Client: What is the target?

Consultant: A LIM zinc-binding domain-containing protein from Rhabditida, possibly just one domain of it. The site spans short strands, loops and a little helix.

Client: Here is the target sequence: MPEMRLPSTSVYEEFINARNEIALDIGYVAANIPKRMECHKCSGILERDEMAVIAPKLGESTGWHPACFTCTTCEQLLVDLTYCVKDDQIYCERHYAELHKPRCAACDEVR

And the starting binder, a nanobody: EVQLQASGGGLVQAGGSLRLSCAASGSNFDLISMAWYRQSPGKERELVAKSKYGRTEYADSVKGRFTISNDAAKNTVDLQMNSLKPEDTAVYYCNARVIGEEGRRYPGSDVWGQGTQVTVSS

Structure prediction before any mutation:
């Protein structure tokens, strides 16, 4: 059930939704990674036998500790593993949309 | 311990090309990144090119002329330097950031190779 915050037309909503869908992805948990790697958030080490979250849009060699898989802006955990990507960083849908919000003197915000 | 072996420097005329190579060796390590830095007299060492988990980064001054490439099976990184300019004259250093035997509590460590002189004459 989407929250409707836009004063906009259906064309504007379709543009924003299409843009979000292009950036949107779902991560997965790997119980075994082929090599130890650096966590993309904390720079701590992910061991081969550790659970790691992998973000396919950033490649199979980019991983996080489960507790580190958080939105870059608000640092809330992306518990359903749904993420958007920009500039090699991950965001929740809300804060990804805010990065691309049109600049308008009186306009309401987009999602 | 991890060691880096670099090769390929030398003297070349402006407009020419050189290829630098760097290999990482050691036991029980995993690579985070490999990179090339350079230092000219009177200047600070600067990043030239870096490869980290398949992502590449270049200094603005070398974009389009230099290409970093790696062979993960051999733990090597090469720097192909084309259209060389006198301004590219510097000592070039390879760098690797590695995960060694210290475990996950410690971040990865930097390892540096010996410098190799690249001289570009006009």
């Amino acid at each position: 059930m989407p929250e409707m915050r836009l004063p906009s037309t259906s064309v504007y909503e379709e543009f924003i939704n299409a843009r979000n869908e292009i950036a949107l992805d779902i991560g997965y948990v790997a119980a075994n990674i082929p090599k130890r790697m650096e966590c993309h958030k904390c720079s701590g080490i992910l061991e081969r036998d550790e659970m790691a979250v992998i973000a396919p849009k950033l490649g199979e060699s980019t991983g996080w500790h489960p507790a580190c898989f958080t939105c870059t802006t608000c640092e809330q955990l992306l518990v359903d593993l749904t993420y958007c990507v920009k500039d090699d960083q991950i965001y929740c849908e809300r804060h990804y949309a805010e990065l691309h919000k049109p600049r308008c003197a009186a306009c309401d915000e987009v999602r | 311990e991890v060691q880096l072996q670099a090769s390929g420097g030398g003297l070349v005329q402006a407009g020419g090309s050189l290829r630098l190579s760097c290999a990482a060796s050691g036991s029980n390590f995993d690579l985070i990144s490999m990179a090339w830095y350079r230092q000219s007299p009177g200047k600070e060492r600067e990043l030239v090119a870096k490869s980290k988990y398949g992502r590449t980064e270049y200094a603005d001054s070398v974009k389009g002329r230099f290409t970093i490439s790696n062979d993960a099976a051999k733990n090597t990184v090469d720097l192909q330097m084309n259209s060389l300019k006198p301004e590219d004259t510097a000592v070039y250093y390879c760098n690797a950031r590695v995960i060694g035997e210290e475990g996950r509590r410690y971040p990865g460590s930097d390892v540096w190779g010996q410098g190799t002189q690249v001289t570009v004459s006009s």

Consultant: Numbering runs sequentially along each chain, not by an antibody scheme. Every structure and binding outcome here is computed rather than measured.

Client: The binder's Y53, in CDR2, rests against target M37 and S61 and hydrogen-bonds to the backbone of target E38. Does Y53M give stronger binding than the parent, meaning the best design so far?

Consultant: No, predicted binding weakens sharply, and the mutant has no reliable pose. Methionine lacks both the ring and the hydroxyl, which probably hold this spot together.

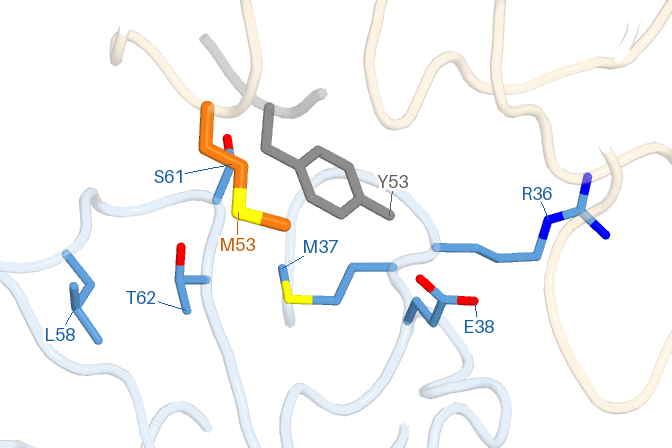
Y53M near target M37, E38 and S61, with the old side chain gray, the new one orange and target residues blue. These views use one predicted model apiece and draw its polar contacts as dashes; the text counts only contacts that most of the models share.

Client: Weaker or stronger: the binder with Y53I, replacing the same tyrosine?

Consultant: Much weaker in the prediction, again without a trustworthy pose. Isoleucine is shorter and cannot hydrogen-bond through its side chain, so hydrophobicity alone seems insufficient.

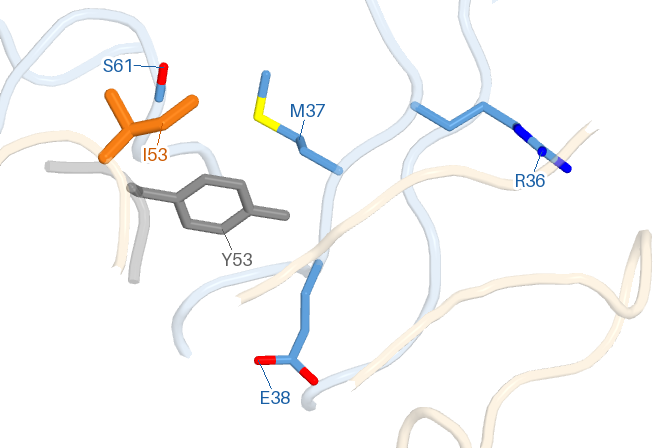
Y53I laid onto the parent's pose, near target M37, E38 and S61.

Client: R97, in the binder's CDR3, forms a salt bridge with target E38. What happens with R97T?

Consultant: Predicted binding decreases steeply, and the placement becomes uncertain. Threonine is short and neutral, so it probably leaves that carboxylate without an important partner.

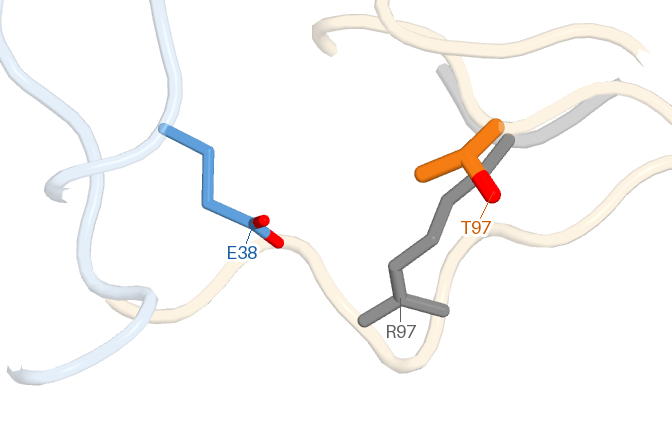
R97T laid onto the parent's pose, beside target E38.

Client: The binder's R55, in CDR2, hydrogen-bonds to target T62 and the L58 backbone, and lies against target D88. Does R55H bind better?

Consultant: No, it is predicted to be far worse, with no dependable pose. Histidine is shorter and mostly uncharged, and likely cannot span those partners as arginine does.

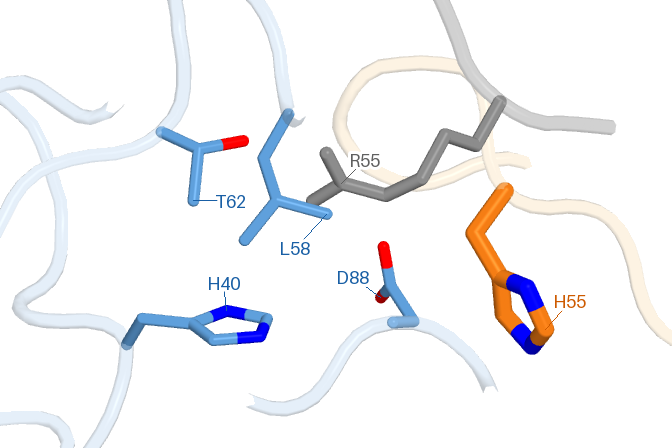
R55H among target H40, L58, T62 and D88.

Client: The binder's E102, in CDR3, has no lasting contact with the target. Which direction does binding move with E102D?

Consultant: Upward, by the prediction, so this mutant becomes the parent. Aspartate keeps the charge on a shorter side chain and makes no lasting contact either, so the contacts don't explain the gain.

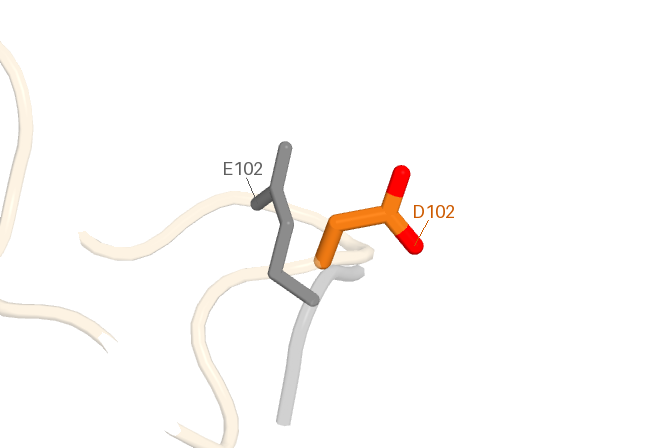
E102D, with no target residue close enough to be drawn.

Client: P107, also in the binder's CDR3, only grazes target S43. Does P107V strengthen binding?

Consultant: No, modelled binding weakens greatly, and no convincing pose emerges. Removing proline frees the backbone, but so faint a contact offers no clear reason for the loss.

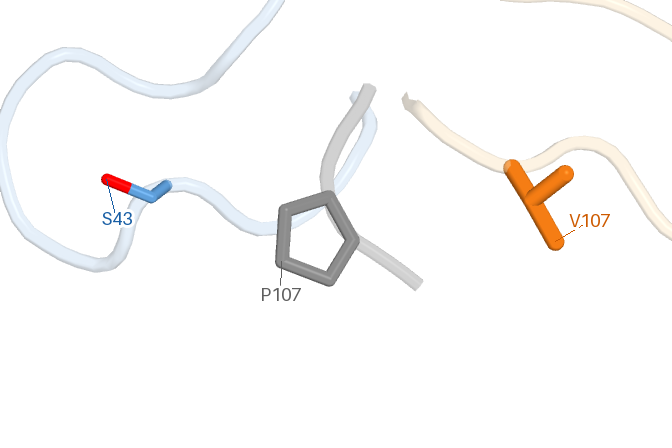
P107V laid onto the parent's pose, near target S43.

Client: Weaker or stronger with P107T, at that same proline beside target S43?

Consultant: Stronger, as predicted, and the swap is carried forward. T107 brushes target S43 and I45, while the binder's neighboring Y106 gains a backbone-to-backbone hydrogen bond with I45. The loop may settle better against that strand, though this doesn't explain why similarly shaped valine fares so differently.

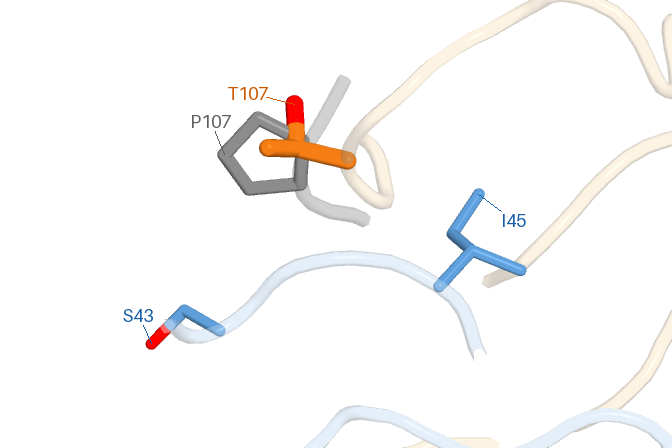
P107T near target S43 and I45.

Client: Suppose the binder takes R55E, replacing the arginine that reaches target L58, T62 and D88. What happens?

Consultant: Expected binding decreases heavily, and the pose is unresolved. Glutamate cannot donate arginine's hydrogen bonds, and its negative charge probably repels target D88.

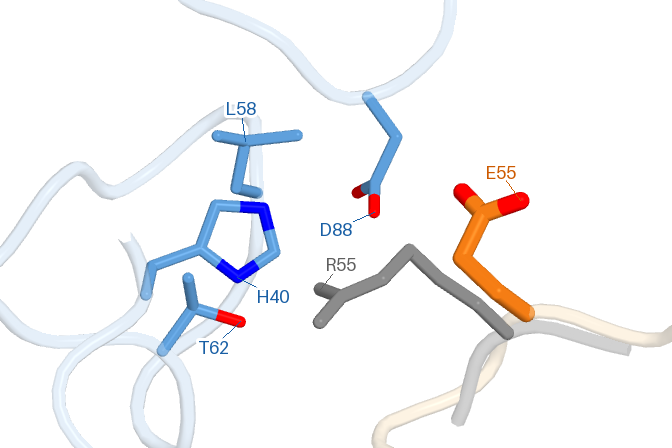
R55E among target H40, L58, T62 and D88.

Client: Does the binder do better with Y53S and G100E together? Y53 meets target M37, E38 and S61, and G100, in CDR3, makes a backbone hydrogen bond to target R36.

Consultant: No, far worse in the prediction, with no credible pose. Serine gives up the ring, and glutamate may restrict a backbone that needs glycine's freedom. Neither swap can be blamed separately.

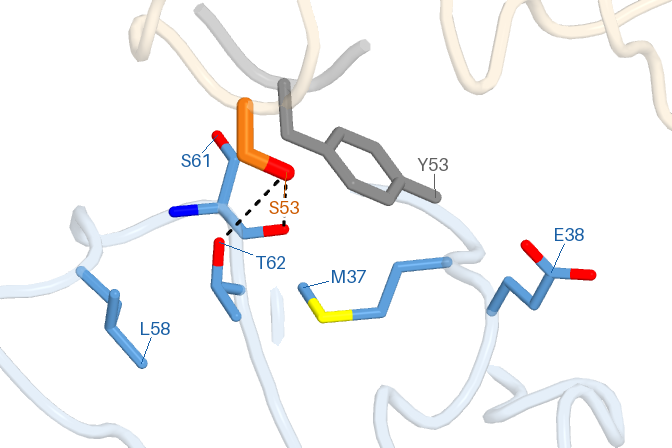
Y53S near target M37, E38, S61 and T62.

Client: Which way does binding move with E101D plus Y106Q in CDR3? The binder's E101 has no persistent target contact, and Y106 has that backbone bond to target I45.

Consultant: Upward in the model, making this the new parent. D101 still has no persistent contact, and Q106 keeps the bond, which evidently needs no aromatic side chain. The contacts don't account for the gain, and neither swap can take sole credit.

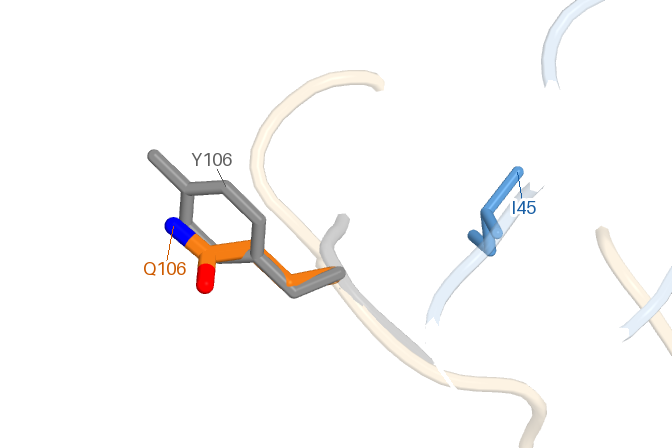
Y106Q beside target I45.

Client: The binder's F29, in CDR1, makes only glancing contact with target R36. Does F29R bring stronger binding?

Consultant: No, predicted binding weakens drastically, leaving no reliable pose. A positive charge near R36 could be repelled, or the phenylalanine may support the shape of CDR1.

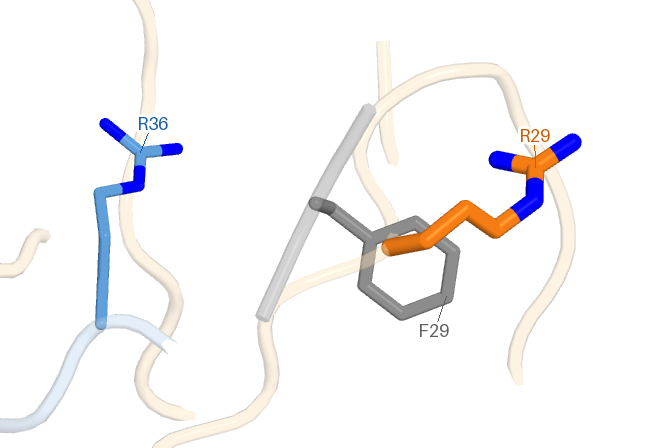
F29R near target R36.

Client: Weaker or stronger with D30E and Y53W? The binder's D30, in CDR1, lies against target R36 and forms a salt bridge with it, while Y53 has its usual contacts with target M37, E38 and S61.

Consultant: Much weaker, computationally. E30 keeps the R36 contacts, touches target K35 and bridges to target R48. W53 sits against K35 and S61 but loses M37 and the E38 backbone bond, and the binder's R55 loses its bond to target T62. Those losses may outweigh the added contacts, though this mutant cannot separate the swaps.

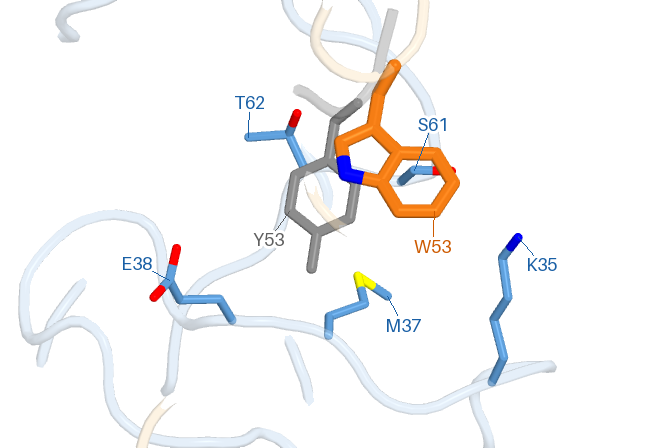
Y53W near target K35, M37, E38, S61 and T62.

Client: What happens if Y53W comes with R55N? Besides the tyrosine's contacts, that involves R55's bonds to target L58 and T62, and the salt bridge it now has with target D88.

Consultant: Predicted binding decreases greatly. W53 rests on target S61 and bonds to its backbone, while N55 makes only a hydrogen bond to D88. The binder's R97 gains packing against target E38, but its K52 loses a salt bridge there. CDR2 seems to give up much of its hold.

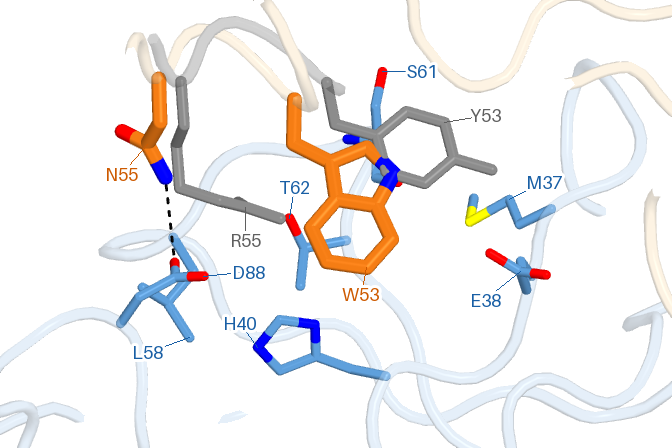
Y53W and R55N near target M37, E38, L58, S61, T62 and D88.

Client: Does Y53W alone bind better than the parent, whose tyrosine meets target M37, E38 and S61?

Consultant: No, it is predicted to be far worse, so this swap is harmful by itself. W53 lies against target K35 and S61, losing M37 and the E38 bond, and the binder's K52 again loses its salt bridge. New backbone bonds, from binder L31 to target K35 and binder G108 to target E38, don't compensate. The larger ring probably shifts the fit.

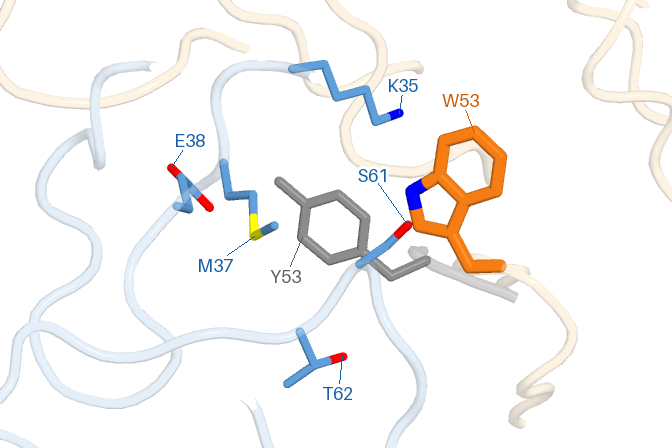
Y53W near target K35, M37, E38, S61 and T62.

Client: The binder's I99, in CDR3, nestles against target R36, M37 and I45, with a backbone hydrogen bond to R36. Which direction does I99Q take binding?

Consultant: Far downward in the prediction, with no settled pose. Glutamine could still offer the backbone bond, so the likelier trouble is a polar amide on a largely hydrophobic patch.

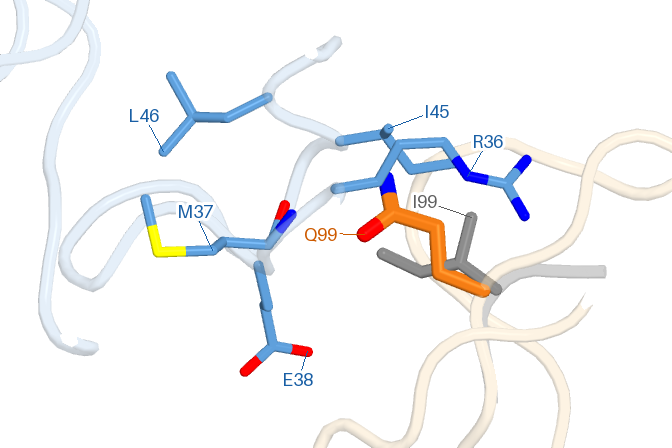
I99Q laid onto the parent's pose, near target R36, M37, E38 and I45.

Client: The binder's T107 lightly touches target S43, G44 and I45. Does T107V strengthen binding?

Consultant: No, predicted binding about matches the parent, which stays. Valine makes the same light contacts, so threonine's hydroxyl seems dispensable here. Valine's earlier poor showing came before E101D and Y106Q, so its effect may depend on the surrounding loop.

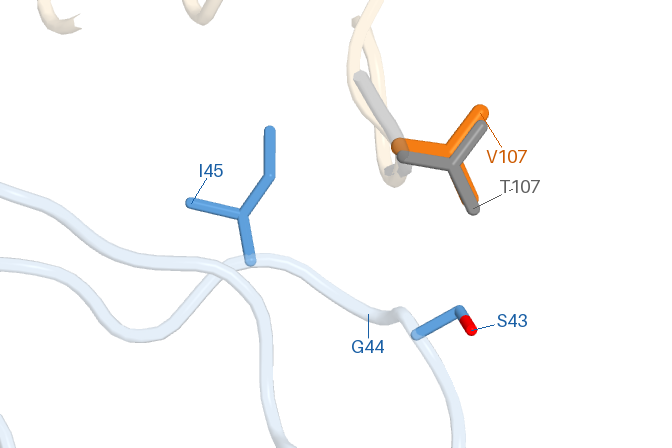
T107V near target S43, G44 and I45.

Client: Which design is best overall?

Consultant: The one carrying E101D, E102D, Y106Q and P107T, all in CDR3. It is predicted to bind far better than the start, with moderate confidence in the interface.

Its sequence is: EVQLQASGGGLVQAGGSLRLSCAASGSNFDLISMAWYRQSPGKERELVAKSKYGRTEYADSVKGRFTISNDAAKNTVDLQMNSLKPEDTAVYYCNARVIGDDGRRQTGSDVWGQGTQVTVSS

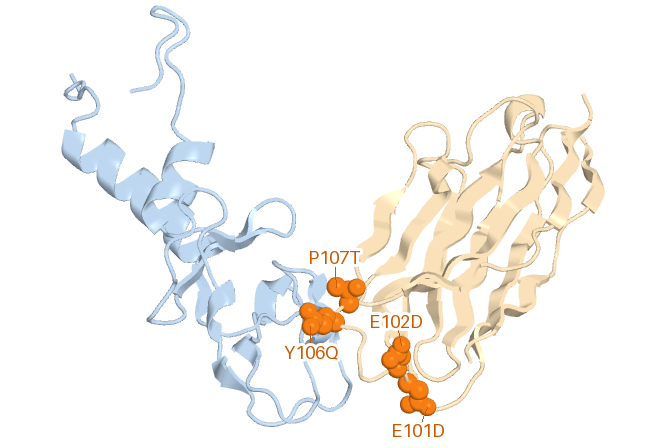
The final complex, with the target pale blue, the binder pale orange and side chains that differ from the start as orange spheres.

Client: So what does this target want from a binder?

Consultant: The predictions favor keeping the binder's core contacts: tyrosine at 53 for target M37, S61 and the E38 backbone; arginine at 55 for target L58, T62 and D88; arginine at 97 for target E38; and hydrophobic isoleucine at 99 against target M37 and I45. Binder I32 and K52 also meet E38, while N28, D30 and G100 engage target R36, though none of these is changed alone.

The predicted gains lie at the edge, in CDR3: aspartate at 102, aspartate at 101 together with glutamine at 106, and threonine at 107, where valine does about as well in the final loop. The backbone of 106 pairs with target I45. The predictions disfavor nonaromatic or bulkier residues at 53, shorter or acidic ones at 55, losing the charge at 97, a polar amide at 99 and arginine at 29.